The surface this binder covers is mostly a helical stretch of its target, where alanines and larger nonpolar side chains lie among charged ones, bordered by loops and strands. The target is an N-acetyltransferase domain-containing protein from the Terrabacteria group, possibly just one domain of it, and the binder is an 84-residue minibinder.

Target sequence: MSQAPPIRVEVDGSRQHLEDAARIWAEATAVRDRESEIAPLALSREVIRAALDASPRSLLLVALDESECALGFVAAVPRPASGGDAKPVELTHVGVDPAVWGGGVGSTLLRSTADALRAEGFSRAFLEVYEDNERAVGLYERLGWRPTGAVHPHPRSGRALRDFTLEL

Starting design: GGYVIKVPVEEEKLDDFLKRLHESGLEPPVKLYNVSPPFIGINEDGNEVEFVVVIFFAEEKEDVEEFVRVFSDLPLKIEVIEID

All structures and binding effects here come from computation, not from measurement. Each design is made from, and compared with, the current lead, which at first is the starting design. Substitutions are always in the binder.

Problem. Binder Tyr33, on strand 2, touches the target's Ala39, Leu43, Val47 and Arg156, and makes a backbone hydrogen bond with that arginine. Ile81, on strand 5, rests against target Glu46. How does binding shift, if at all, with Y33W and I81N?

Solution. The prediction shifts downward, so the lead stays. Trp33 loses Val47 and the hydrogen bond, and Asn81 makes no lasting contact, although binder Leu32 reaches target Pro155. Either loss could explain the decline.

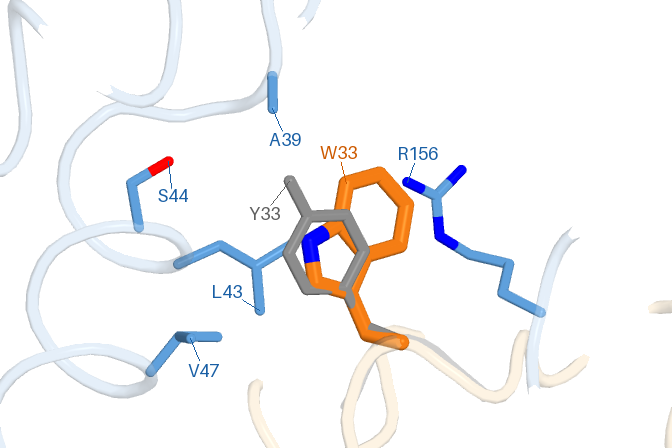
Y33W beside target Ala39, Leu43, Val47 and Arg156, with the old side chain gray, the new one orange and target residues blue. Dashes in these pictures mark polar contacts in a single prediction; only those that persist from model to model count as bonds in the text.

Problem. Binder Pro38, in a loop, grazes target Ala54, and Ile81 lies against target Glu46. Estimate whether P38I with I81N improves, impairs or maintains binding.

Solution. The pair likely impairs it severely and is dropped. Ile38 has no stable contact, and Asn81 only brushes Glu46. Binder Ile40 finds target Pro80, but binder Pro37 leaves target Ala51, and Phe57 and Ile83 leave target Pro40. Packing seems to suffer at both ends of the site.

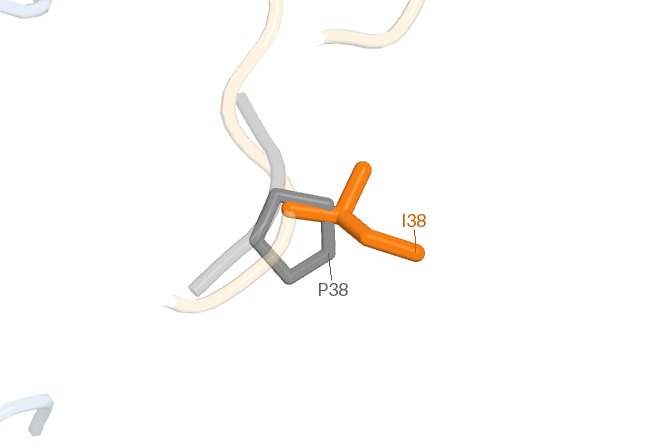
P38I, with the old binder laid onto the new pose and no target residue close enough to draw.

Problem. Binder Glu12, in helix 1, has no regular contact with the target, while Ile81 meets target Glu46. Should E12D with I81T be considered a gain-of-binding variant?

Solution. No, it is predicted to lose much binding, and the lead stands. Neither new residue holds a contact. Threonine may be too short to cover the nonpolar stem of Glu46, though an indirect effect of E12D cannot be excluded.

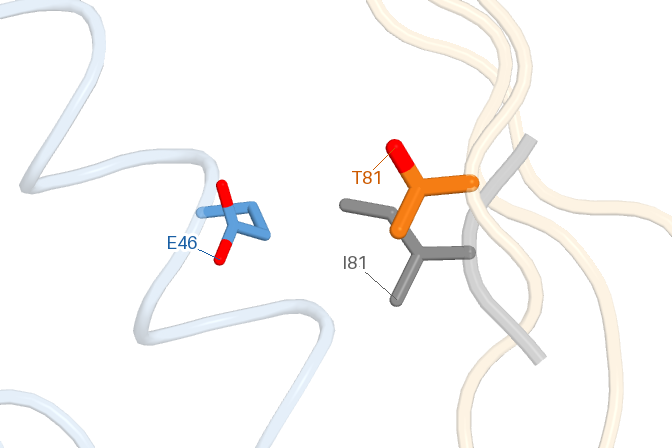
I81T beside target Glu46.

Problem. Binder Pro37 sits in a loop against target Ala51 and Val77, and Phe56, on strand 4, skims target Leu43. Suppose P37F and F56A were introduced. What would happen to binding?

Solution. It would probably weaken greatly, so neither is kept. Phe37 meets target Thr92 instead, and Ala56 still skims Leu43. Binder Tyr33 loses target Val47, and its backbone hydrogen bond with target Arg156 passes to Leu32. The larger ring may not fit the proline's niche, or removing Phe56 may loosen the binder's fold.

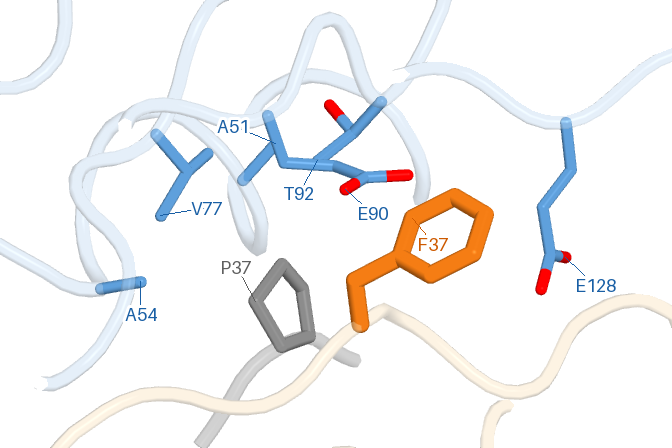
P37F among target residues including Ala51, Val77 and Thr92.

Problem. Binder Leu32, on strand 2, lightly touches target Arg156, and Phe57, on strand 4, covers target Pro40 and Leu43. Classify the effect of L32F with F57A on binding as increased, decreased or unchanged.

Solution. Essentially unchanged in the prediction, as is the lead. Phe32 lies against target Pro155 and Arg156, while Ala57 retains only Leu43. A gain and a loss may cancel, or both may be minor.

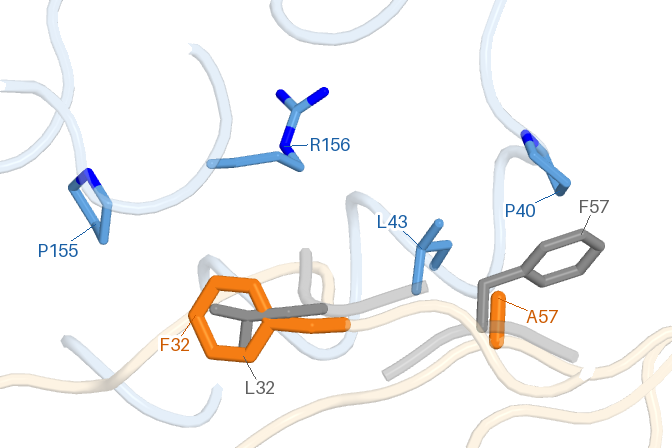
F57A and L32F with target Pro40, Leu43, Pro155 and Arg156.

Problem. Binder Tyr33 spans target Ala39, Leu43, Val47 and Arg156, with a backbone hydrogen bond to the last. Can you tell how binding shifts, if at all, with Y33E?

Solution. The prediction shifts upward, and this design becomes the current lead. Glu33 touches only Leu43, which binder Phe57 no longer reaches, so the contacts do not explain the gain. A negative charge near Arg156 might help, but this model shows no salt bridge.

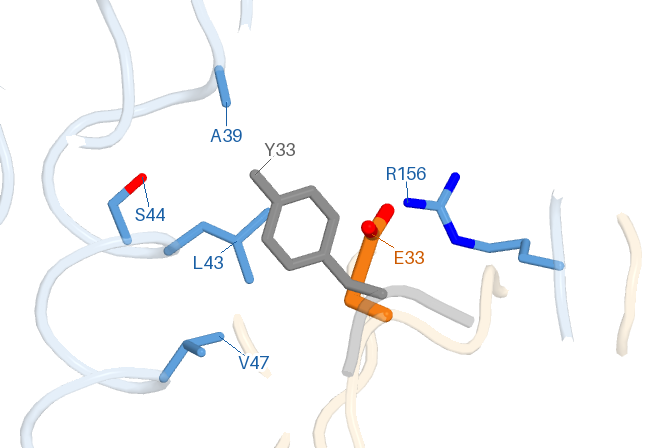
Y33E with target Ala39, Leu43, Val47 and Arg156.

Problem. Asp84, the binder's last residue, makes no sustained target contact. Estimate whether D84N improves, impairs or maintains binding.

Solution. It likely maintains binding and is not adopted. Asn84 also stays clear of the target, which presumably makes the lost charge unimportant.

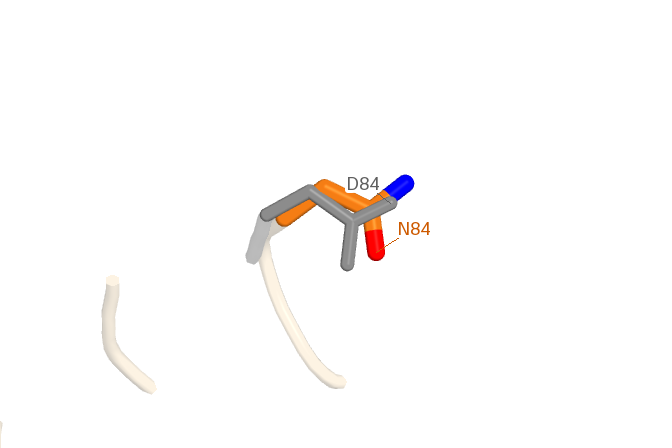
D84N, with no target residue near enough to draw.

Problem. Binder Lys6, on strand 1, forms a salt bridge with target Glu46 and lies near the like-charged Arg49. Ile55, on strand 4, presses against target Val47. Is K6R with I55M a gain-of-binding variant?

Solution. No, the predicted loss is large, and the lead holds. The binder cannot be placed reliably, so its new contacts are unknown. Arginine might crowd Arg49, or flexible methionine might fit Val47 less well than branched isoleucine.

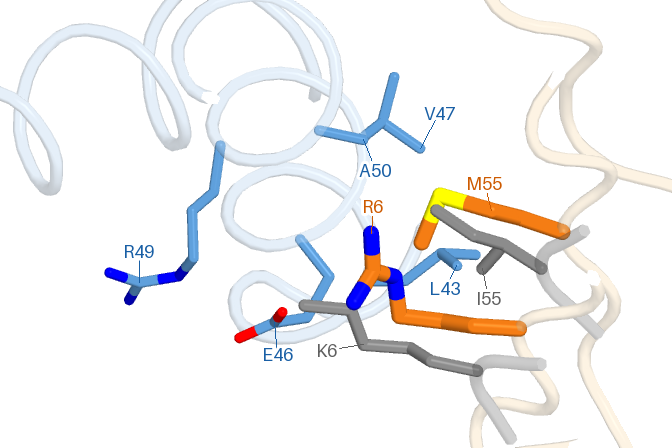
I55M and K6R near target Glu46, Val47, Arg49 and Ala50.

Problem. Binder Ser36, in a loop, sits against target Ala50. Suppose S36Q were introduced. What would happen to binding?

Solution. It would probably weaken sharply, and the serine stays. Gln36 hydrogen-bonds to the target backbone at Val47 and Ala51 and touches Ala50 and Ala51, but the binder moves. Its Pro37 trades target Ala51 for Thr92 and its Ile40 reaches target Pro80, while Lys6 loses packing with target Glu46 and Phe57 leaves target Pro40. The longer side chain seems to win local bonds at the expense of the overall fit.

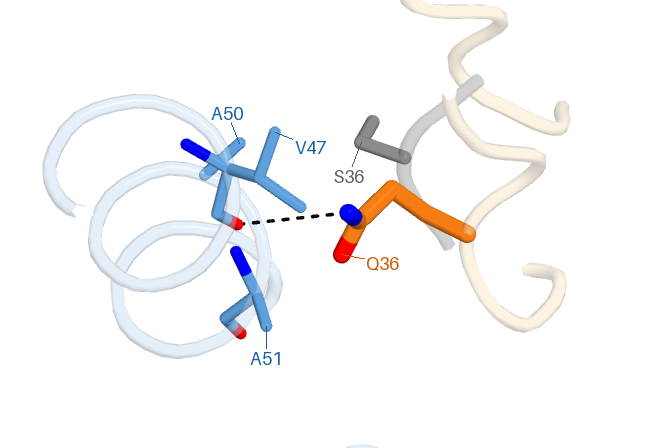
S36Q with target Val47, Ala50 and Ala51.

Problem. Binder Glu33 touches target Leu43, and Ile81 touches target Glu46. Classify the effect of E33G with I81V as increased, decreased or unchanged binding.

Solution. Greatly decreased, by prediction, and both are discarded. No dependable binding arrangement emerges. Glycine may destabilize strand 2, and valine may fall short of Glu46, but their effects cannot be separated.

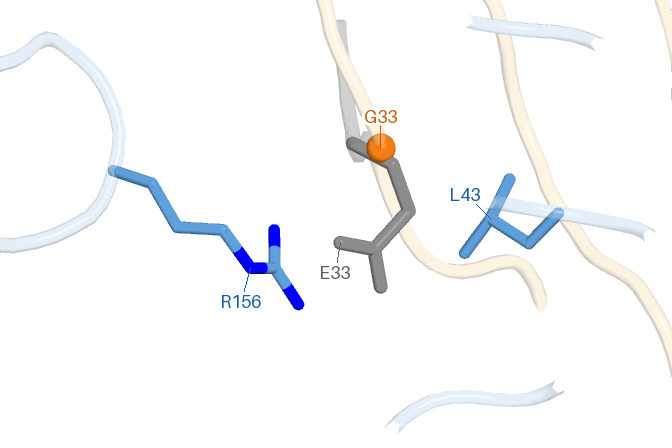
E33G with target Leu43 and Arg156.

Problem. Binder Pro38 grazes target Ala54, and Phe39, on strand 3, rests on it. How does binding shift, if at all, with P38V and F39W?

Solution. It shows no real shift in the prediction, so the lead remains. Both new residues meet Ala54 as before, and binder Leu32 adds a backbone hydrogen bond with target Arg156. This edge of the site apparently has room for a larger ring but gains little from the pair.

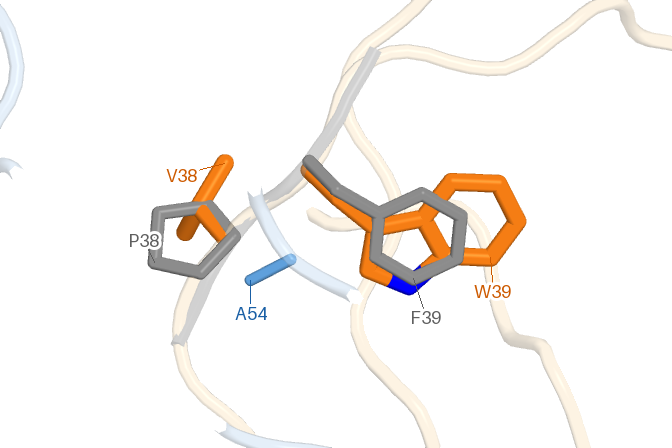
F39W and P38V beside target Ala54.

Problem. Binder Ile55 covers target Val47, and Phe57 covers target Pro40. Estimate whether I55V with F57L improves, impairs or maintains binding.

Solution. The pair likely impairs it heavily and is rejected. The binder is displaced, with Val55 now against target Arg156 and Leu57 lacking a partner. Binder Lys6 loses packing with target Glu46, and Ser36 leaves target Ala50. Shrinking both strand 4 residues may leave too little nonpolar surface to hold the binder on the helix.

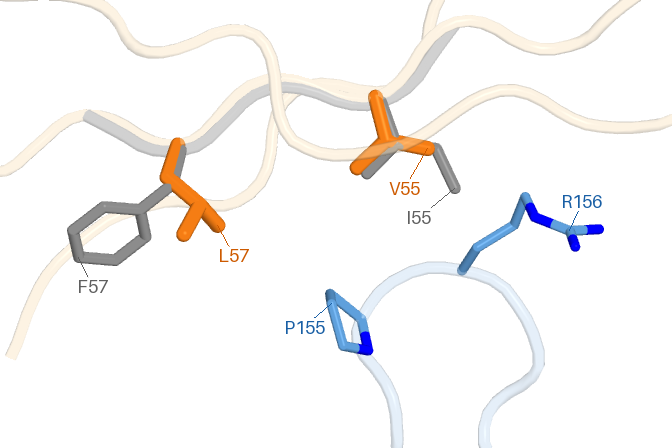
I55V and F57L near target Pro155 and Arg156, with the old binder laid onto the new pose.

Problem. Binder Val35, on strand 2, has no persistent target contact, while Phe39 lies on target Ala54. Should V35I with F39Y be considered a gain-of-binding variant?

Solution. Yes, it is predicted to gain binding, and both substitutions join Y33E in the current lead. Ile35 stays off the target and Tyr39 keeps Ala54, so contacts offer no explanation. Better internal packing or the added hydroxyl could contribute.

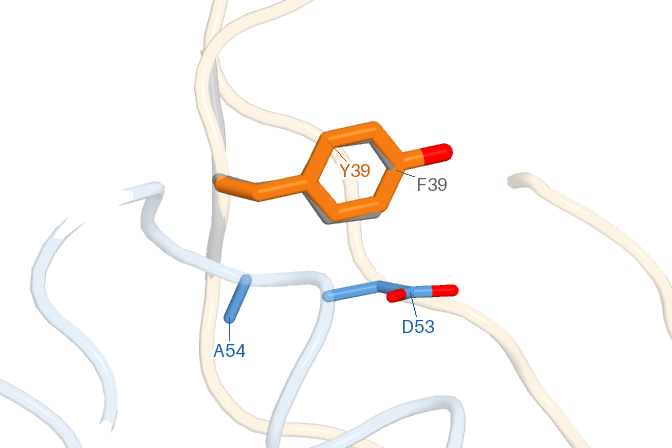
F39Y with target Asp53 and Ala54.

Problem. Binder Val4, on strand 1, meets target Leu43 and Glu46. In the current lead, Glu33 touches Leu43 and forms a salt bridge with target Arg156. Suppose V4F and E33W were introduced. What would happen to binding?

Solution. It would probably become far weaker, so the lead is retained. The model finds no trustworthy placement. Tryptophan cannot form the salt bridge, and either large ring might crowd Leu43.

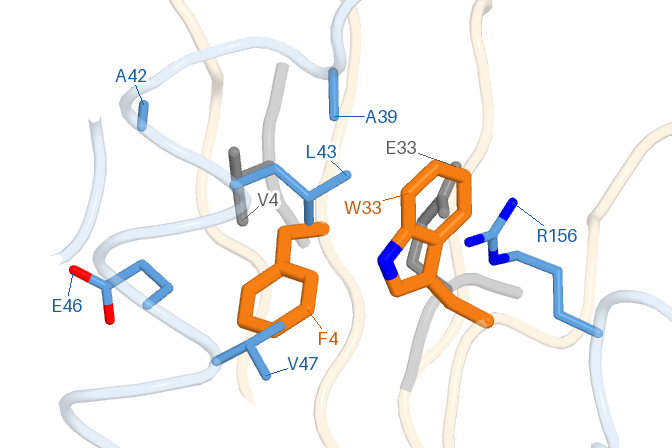
E33W and V4F around target Leu43, Glu46 and Arg156.

Problem. Binder Phe57 rests on target Pro40. Classify the effect of F57M on binding as increased, decreased or unchanged.

Solution. About unchanged, as computed, and it is not carried forward. Met57 reaches both Pro40 and Leu43, while target Ala42 exchanges binder Ile83 for Val4. An aromatic ring appears unnecessary here.

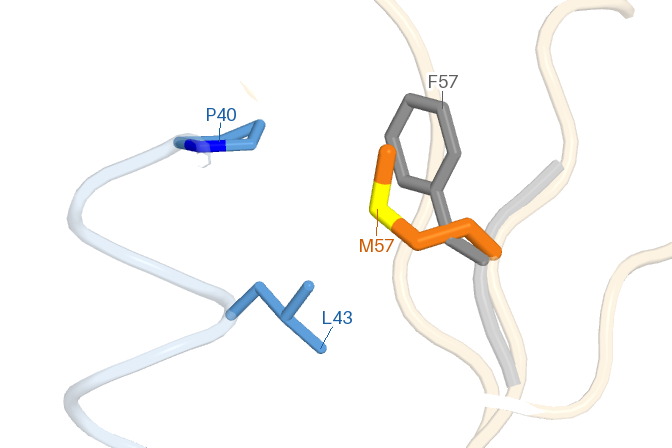
F57M with target Pro40 and Leu43.

Problem. Binder Tyr39 contacts target Ala54, and Ile55 contacts target Val47. Which way does binding shift, if at all, with Y39A and I55V?

Solution. The prediction shifts far downward, leaving the lead in place. Both smaller residues keep their partners, and binder Val53 and Phe57 even gain target Ala50 and Leu43, respectively. The contacts do not account for the drop, though smaller side chains presumably bury less surface.

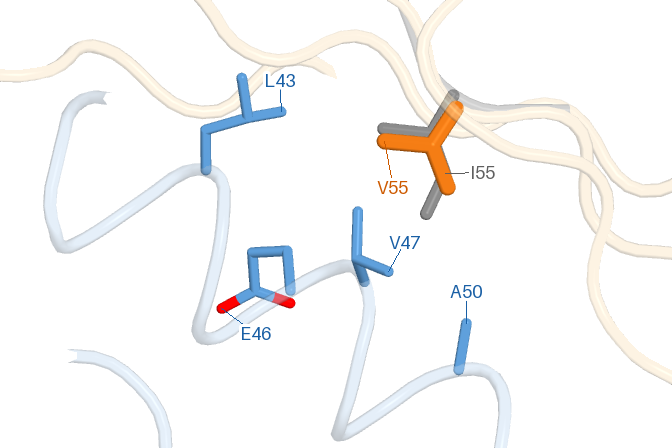
I55V with target Leu43, Glu46, Val47 and Ala50.

Problem. Binder Asn34, on strand 2, lies against target Val47, and Ile83, on strand 5, against target Pro40 and Ala42. Estimate whether N34A with I83A improves, impairs or maintains binding.

Solution. The pair likely improves it, and this design becomes the lead. Ala34 keeps Val47, and Ala83 only brushes Ala42, while binder Val4 gains Ala42 and Phe57 gains target Leu43. Removing a polar amide beside Val47 may help, or trimming Ile83 may let its neighbors settle closer.

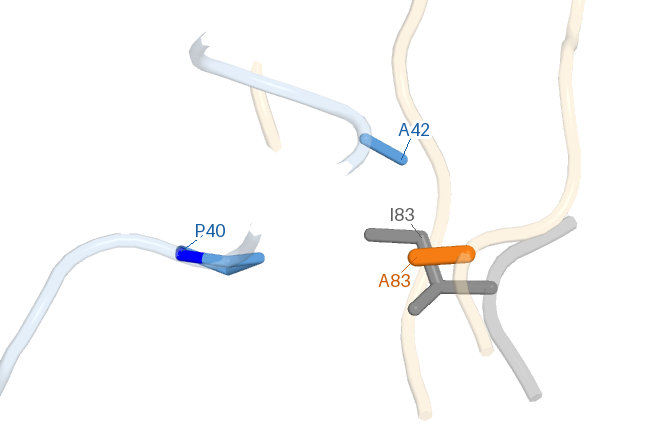
I83A with target Pro40 and Ala42.

This last design is the best overall. It carries Y33E, N34A, V35I, F39Y and I83A, has a confidently modelled interface, and is predicted to bind far better than the starting design.

Final design: GGYVIKVPVEEEKLDDFLKRLHESGLEPPVKLEAISPPYIGINEDGNEVEFVVVIFFAEEKEDVEEFVRVFSDLPLKIEVIEAD

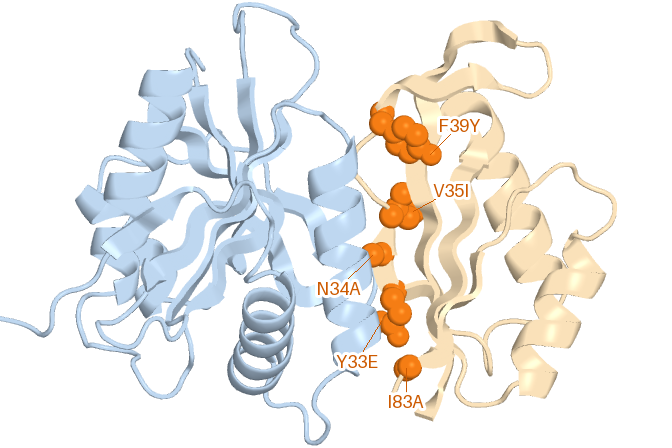
The whole final complex, with the target pale blue, the binder pale orange and side chains that differ from the start shown as orange spheres.

The predictions favor a close, largely nonpolar fit along the target's helix. Binder Val4 and Phe57 cover the target's Pro40, Ala42 and Leu43 between them, and methionine serves about as well at 57. Binder Ile55 and Ala34 meet target Val47, while Lys6 supplies a positive charge and Ile81 a nonpolar surface for target Glu46. Near target Ala50, Ala51 and Ala54, the favored binder residues are a small Ser36, a compact Pro37 and an aromatic ring at 39. At binder position 33, glutamate is preferred to tyrosine, although its salt bridge with target Arg156 is absent from the final model.

The clearest thing to avoid is the longer glutamine at binder position 36. Every design that replaces Ile55 or Ile81, or puts tryptophan at 33, also fares worse in the predictions, though always alongside another substitution. Added contacts alone are a poor guide on this surface, where the predictions favor side chains that leave the binder seated on the helix.